User: A phenylalanine sits in a loop of acyl dehydratase from Mesotoga, beside strands bearing acidic side chains. How does this 66-residue minibinder meet that site?

Target: MKFEDFFVGQSFSTRRKITAEMVDSFANLTGDRNPVHTDEEFARKSRFGRRIAHGMLSVGIISAILGNEFPGPGSIYMKQEVRFLKPIFLEEEVLITIEILEIKVEKKRLSVRTTVEKNNGEMAVDGEALLLFEGE

Starting binder: NAEIRKRIRRLEAVVVQTKQEIAEARRELASAPEGMAEFLRRVIGRLQRSLKGVREAIARLRAALQ

Here is the predicted structure of the unmutated complex.
């Protein structure tokens, strides 16, 4: 994608399954071993009733989509604001959507909405990223 | 300018595709359970914003031909 081809309201959506393996790998990589993510018995007794994915794992997946798919290669993260609204349980499939909110042509910047929606229709993550786009 | 016209043709194809996606989402909404209905309305809303955005982009490109 070339920068001039982007338009406000343009969006990209893709489905991802949040697996136990992803959560365990994220815990090992980052050291975030909060038992609500890593310990089945602890999570069962928690307000959630099951293990939940790290909120920050969702942001990592969003980062991968921004860099790999839309806007694609050449996307440089400048800022990410995020709210974690609902838990994502392990083995849930989610819809991740990137929508262009604003384009700053002179600085080659994009403001994008970044959302994660659960299959039950709930918004689990809602945020906004500011990107510099240096891609072709 | 030939390059501007080429970009317009590409965006006009996006208009056609987006309208088809809206129609499909509306058909799915007609028989959707309540939880899925809310989700599908959000999908339609995003597609409608995209349609508005691409039409505005086309208008700007057409103005640049003058």
């Amino acid at each position: 994608m070339k920068f001039e081809d982007f338009f406000v309201g343009q969006s990209f959506s893709t489905r991802r399954k949040i697996t136990a393996e992803m959560v365990d790998s994220f815990a090992n990589l980052t050291g975030d071993r909060n038992p609500v993510h890593t310990d089945e018995e602890f999570a069962r007794k928690s307000r959630f009733g099951r293990r939940i994915a790290h909120g920050m794992l969702s942001v990592g997946i969003i980062s991968a989509i921004l860099g790999n798919e839309f806007p694609g290669p050449g996307s440089i993260y400048m800022k990410q604001e995020v709210r974690f609204l609902k838990p994502i349980f392990l083995e849930e499939e989610v819809l991740i959507t990137i929508e262009i909110l604003e384009i700053k042509v002179e600085k080659k910047r994009l403001s994008v909405r970044t959302t994660v929606e659960k299959n039950n229709g709930e918004m689990a993550v809602d945020g906004e990223a500011l990107l510099l786009f240096e891609g072709e | 300018n030939a390059e501007i016209r080429k970009r317009i043709r590409r965006l006009e194809a996006v208009v056609v595709q987006t309208k088809q996606e809206i129609a499909e989402a509306r058909r799915e909404l007609a028989s959707a359970p309540e939880g899925m209905a809310e989700f599908l309305r959000r999908v339609i809303g995003r597609l409608q914003r995209s349609l508005k955005g691409v039409r505005e982009a086309i208008a700007r490109l057409r103005a640049a031909l003058q």

Expert: Every structure and binding effect here is inferred by computation, not measured. On the binder's first helix, Arg7 and Arg10 form salt bridges with target Asp5. Its second helix runs across the strands and reaches the phenylalanine, target Phe7. This design is the first incumbent, the best so far, on which each candidate builds.

User: Binder Pro33, in the loop, has no steady target contact, and Ser50 grazes target Phe7, Gly9 and Gln10. Will Pro33Asn+Ser50Lys let the binder engage more strongly?

Expert: No, far less strongly in the prediction, so it is dropped. No reliable binding arrangement emerges. Losing proline may loosen the loop, or lysine may fit poorly, but the effects cannot be separated.

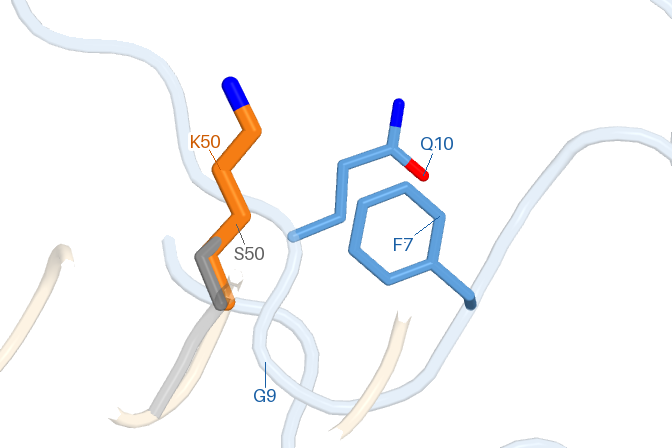
Ser50Lys is overlaid on the earlier pose, with the old side chain gray, the new one orange, and target Phe7, Gly9 and Gln10 blue. In every panel, a dashed line is a polar contact in that particular model; only those that persist from model to model count as bonds in the text.

User: Binder Arg7 bonds to target Glu4's backbone and pairs with Asp5, while binder Phe39 rests on target Leu95, Glu117 and Gly121. Would Arg7Lys+Phe39His mature affinity?

Expert: No, it erodes predicted affinity, and the incumbent stays. Lys7 keeps the salt bridge but loses the backbone hydrogen bond, and His39 trades the packing for a hydrogen bond to Glu117. Either loss could be responsible.

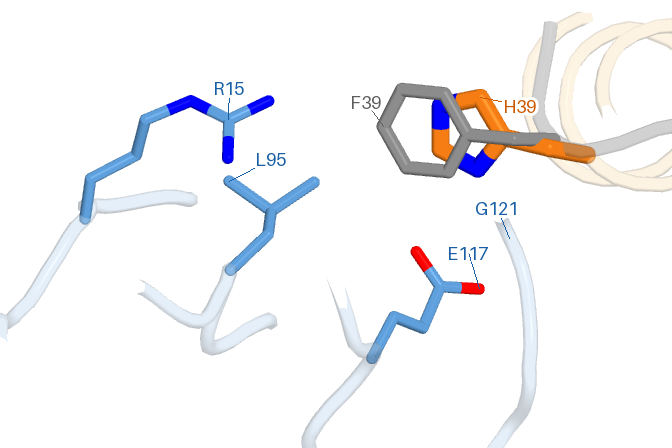
Phe39His is shown with target Arg15, Leu95, Glu117 and Gly121.

User: Binder Val54 lies against target Phe7. Which binds more strongly, Val54Ala or the incumbent?

Expert: The candidate is predicted to be stronger and becomes the incumbent. Ala54 still touches Phe7, and binder Leu11 now joins it. Trimming the branched valine probably lets the ring settle between the helices.

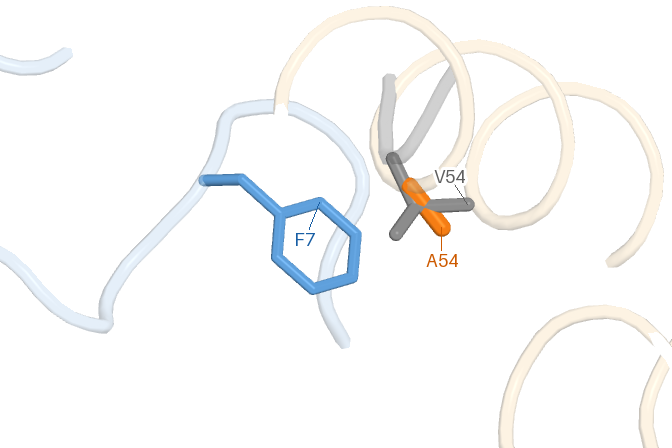
Val54Ala is shown with target Phe7.

User: With binder Leu11 now against target Phe7, does Leu11Phe improve binding?

Expert: No, it is a predicted regression, so leucine stays. Phe11 touches both Phe7 and target Asp5, but extra contact need not mean better fit. The rigid ring may suit this space less well than leucine.

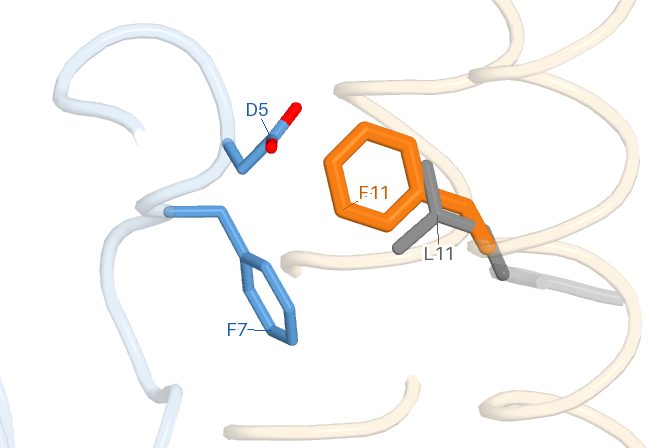
Leu11Phe is shown with target Asp5 and Phe7.

User: Binder Ala64 makes no lasting target contact. Does Ala64Glu reduce the binder's hold?

Expert: No, the modelled hold is essentially unaffected. The glutamate also stays off the target, which likely explains it. The mutation is not kept.

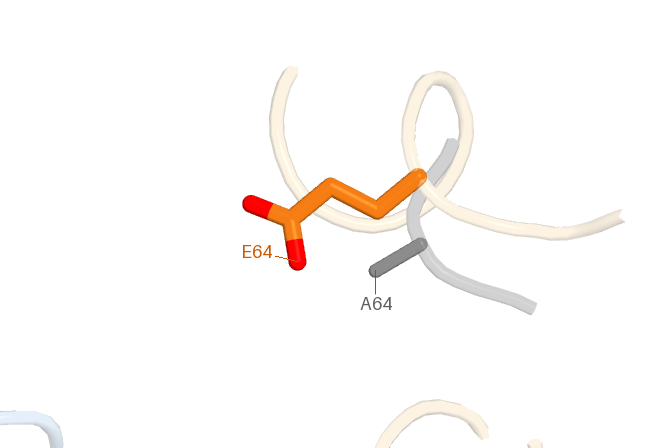
Ala64Glu is shown with no target residue near enough to draw.

User: Binder Gly53 brushes target Phe7 and Val8. How does Gly53Tyr stack up against the incumbent?

Expert: Far behind on predicted binding, so glycine stays. The binder can no longer be placed with confidence. The helix probably passes too close to the target loop here to accommodate a large ring.

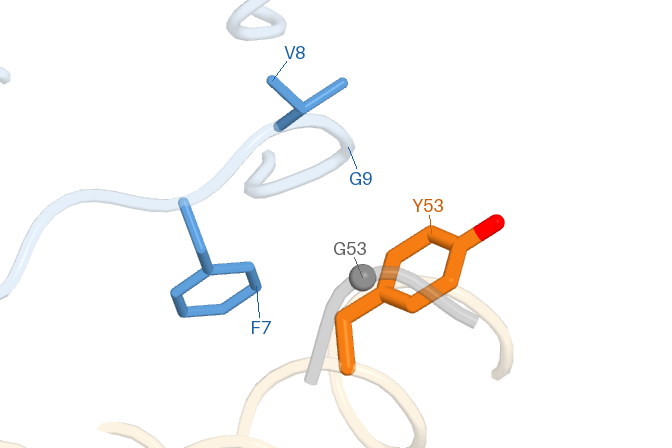
Gly53Tyr is shown with target Phe7, Val8 and Gly9.

User: Binder Arg42 forms a salt bridge with target Glu117, hydrogen-bonds to Gly121's backbone and leans on Met123. Will Arg42Pro strengthen engagement?

Expert: No, computed engagement is far weaker, and it is rejected. There is no dependable docked structure. Proline cannot supply arginine's charge or hydrogen bond, and it may also distort the helix.

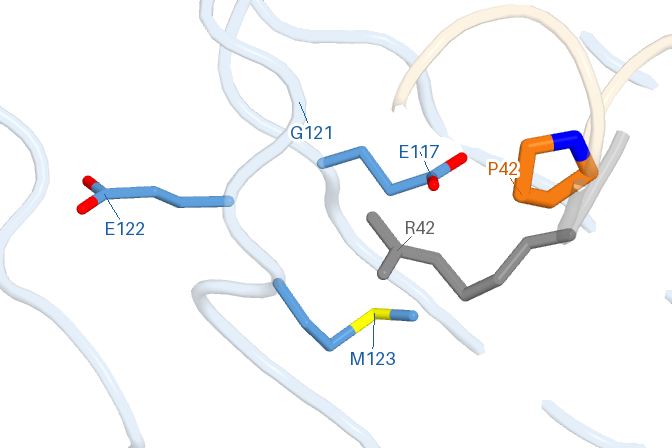
Arg42Pro is shown with target Glu117, Gly121, Glu122 and Met123.

User: Binder Ser50 still only skims target Phe7, Gly9 and Gln10. Would Ser50Gln count as affinity maturation?

Expert: Yes, predicted affinity matures, and this is the new incumbent. Gln50 packs against those residues and hydrogen-bonds to both the backbone and side chain of target Ser11. Binder Arg46 gains contact with Ser11 while giving up its salt bridge to target Glu117. Glutamine's longer reach seems to bring a neutral amide to partners that serine misses.

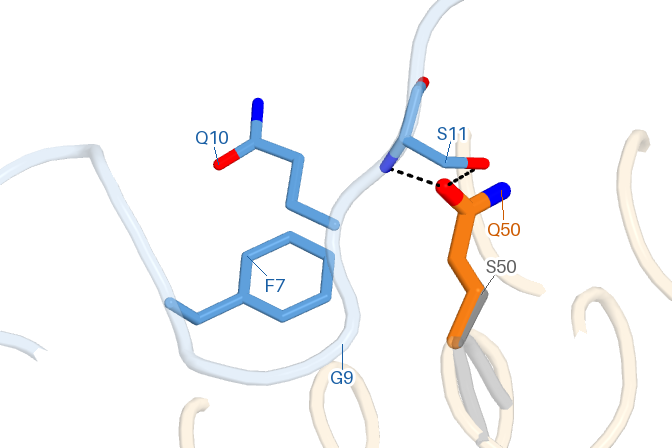
Ser50Gln is shown with target Phe7, Gly9, Gln10 and Ser11.

User: Binder Arg42 still holds target Glu117, Gly121 and Met123. Rank Arg42Gln against the incumbent.

Expert: The incumbent is predicted to bind far more strongly and stays. Gln42 hardly reaches Glu117 and Gly121, and binder Met36 loses contact with target Asn120. Since glutamine suits helices, this points to a need for arginine's charge and length, beyond an intact backbone.

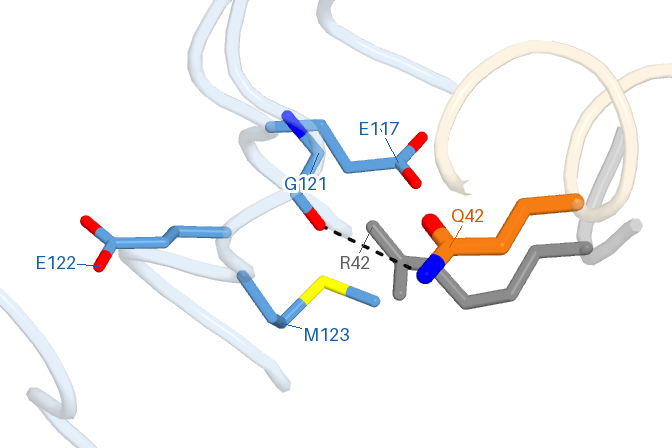
Arg42Gln is shown with target Glu117, Gly121, Glu122 and Met123.

User: Binder Ser31 and Glu34 flank the loop without steadily touching the target. Is Ser31Thr+Glu34Gly an improvement?

Expert: No, computed binding is neither better nor worse, and the pair is left behind. Neither new residue engages the target, and these helix ends appear to tolerate the swap.

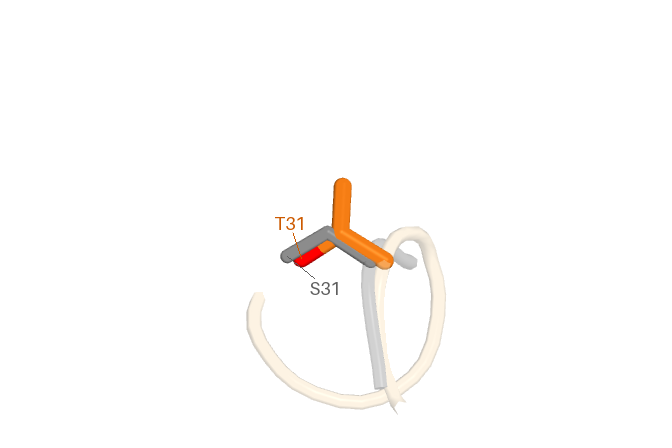
Ser31Thr is shown with no target residue in drawing range.

User: Binder Arg42 contacts target Glu117, Gly121 and Met123, and binder Ala54 meets target Phe7. Does Arg42Ile+Ala54Lys reduce the hold?

Expert: Yes, the predicted hold is greatly reduced, and both are discarded. No trustworthy pose remains. Isoleucine cannot form the salt bridge, and lysine may crowd Phe7, though their shares of the loss are unknown.

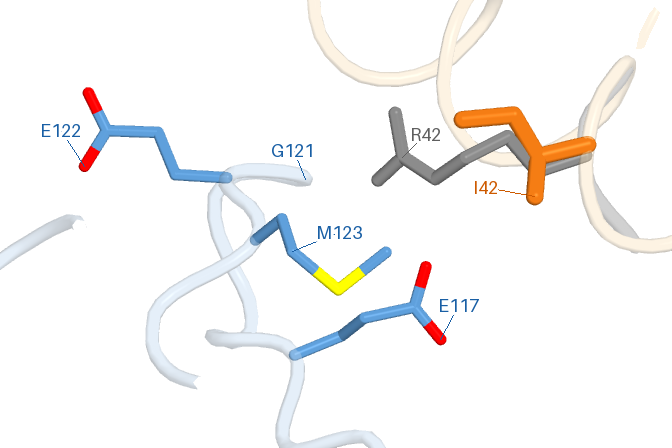
Arg42Ile is overlaid on the earlier pose with target Glu117, Gly121, Glu122 and Met123.

User: Binder Lys6 has no regular partner on the target. Where does Lys6Arg stand against the incumbent?

Expert: Roughly level in predicted binding, so lysine stays. Arg6 comes near target Lys2, another positive charge, but any repulsion seems too small to matter.

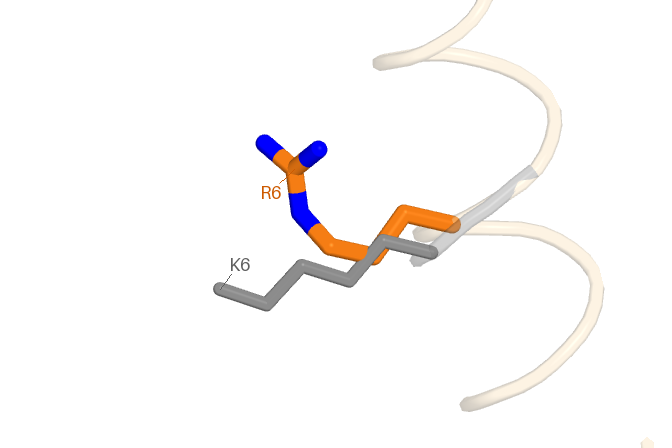
Lys6Arg is shown with no target residue drawn.

User: Binder Arg26 also lacks a steady contact. Will Arg26Lys engage the target more strongly?

Expert: No, about as strongly by prediction, and it is not adopted. Lys26 keeps the charge and likewise stays off the target, so the interface probably changes little.

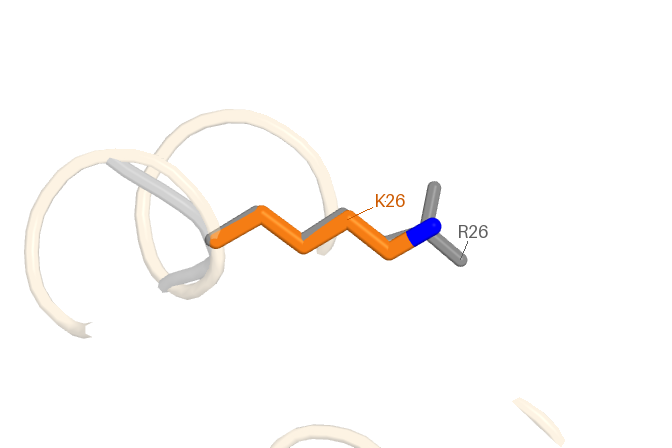
Arg26Lys is shown with no target residue close enough to include.

User: Binder Phe39 covers target Leu95, Glu117 and Gly121, while binder Gln50 fits against target Phe7, Gly9 and Gln10 and bonds to Ser11. Would Phe39Arg+Gln50Trp mature affinity?

Expert: No, expected affinity erodes sharply, and the incumbent stands. The candidate finds no convincing placement. Arginine removes an aromatic surface, and bulky tryptophan is unlikely to reproduce glutamine's hydrogen bonds, so either or both may be at fault.

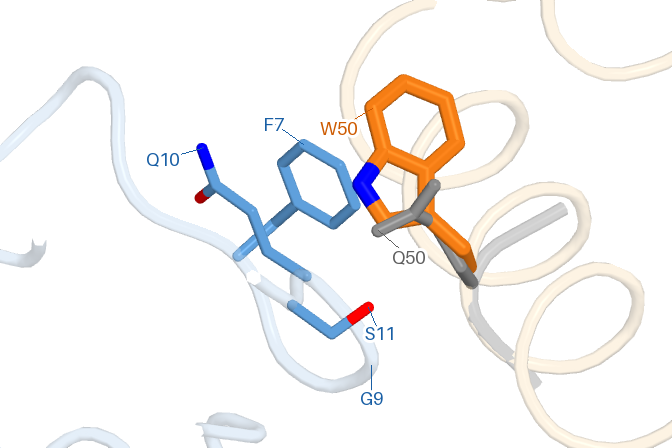
Gln50Trp is shown with target Phe7, Gly9, Gln10 and Ser11.

User: Binder Arg7 now rests on target Glu4 and pairs with Asp5, and binder Arg42 retains target Glu117, Gly121 and Met123. Does Arg7Asn+Arg42Pro improve binding?

Expert: No, it is a large predicted regression and is dropped. The bound arrangement is uncertain. Arg42Pro does comparable damage alone, so this says little about Asn7.

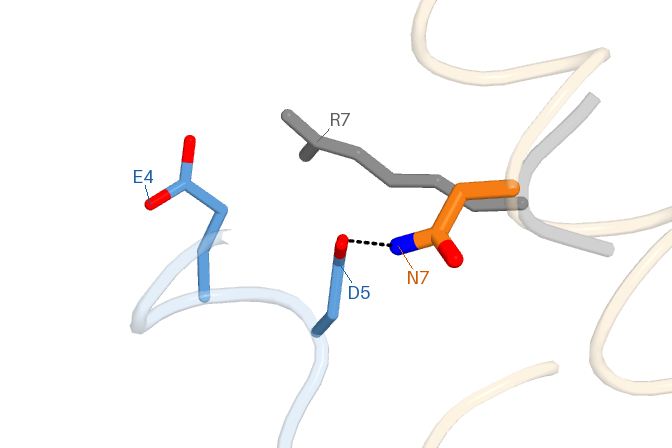
Arg7Asn is shown with target Glu4 and Asp5.

User: Neither Asn1, at the binder's tip, nor Leu40, on its second helix, steadily touches the target. Does Asn1Ser+Leu40Tyr reduce the hold?

Expert: No, the modelled hold becomes firmer, and both are kept. Neither new residue makes a steady target contact, although binder Met36 now also packs against target Gly121. A small shift of the helix is possible, but the contacts do not establish the cause or which mutation matters.

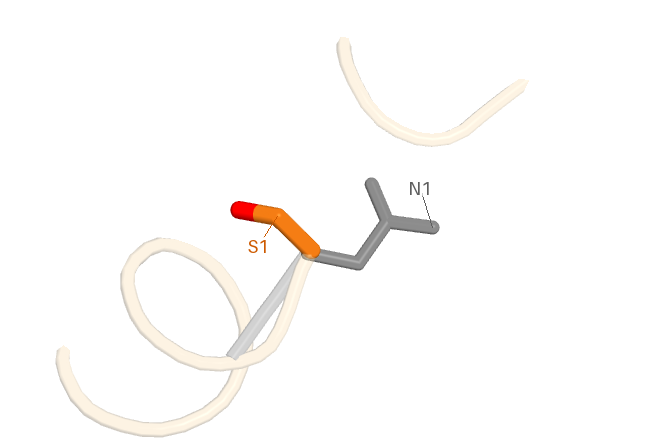
Asn1Ser is shown with no target residue near enough to draw.

User: Which design comes out best overall?

Expert: The one carrying Asn1Ser+Leu40Tyr+Ser50Gln+Val54Ala, which has a confidently modelled interface and is predicted to bind far better than the start.

Its sequence: SAEIRKRIRRLEAVVVQTKQEIAEARRELASAPEGMAEFYRRVIGRLQRQLKGAREAIARLRAALQ

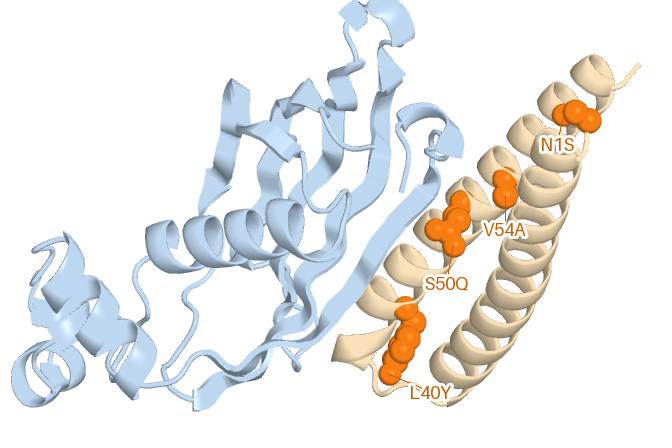
The whole final complex is shown with the target pale blue, the binder pale orange, and side chains that differ from the start as orange spheres.

User: What does this target want from a binder?

Expert: The predictions favor a close, uncrowded fit around target Phe7, made by the aliphatic binder residues Leu11 and Val14 and a small Ala54, with Gly53 leaving room alongside. At binder position 50 they favor glutamine, whose amide reaches target Ser11.

Further along, they strongly favor arginine at binder position 42, where one side chain serves target Glu117, Gly121 and Met123. Binder Met36 and Phe39 add hydrophobic packing nearby, though the case for keeping Phe39 rests on paired mutations. Binder Arg7 and Arg49 offer positive charge to target Asp5 and Glu99 respectively, while binder Arg10 bonds to Asp5's backbone and binder Arg46 lies on target Ser11 and Thr97. None of those four arginines is tested alone, and binder Ser1 and Tyr40 are supported only as a pair.

The predictions argue against replacing Arg42, adding bulk at binder positions 11, 53 or 54, and assuming that any long side chain will serve at 50. The swaps tried at 6, 26, 31, 34 and 64 offer no expected gain.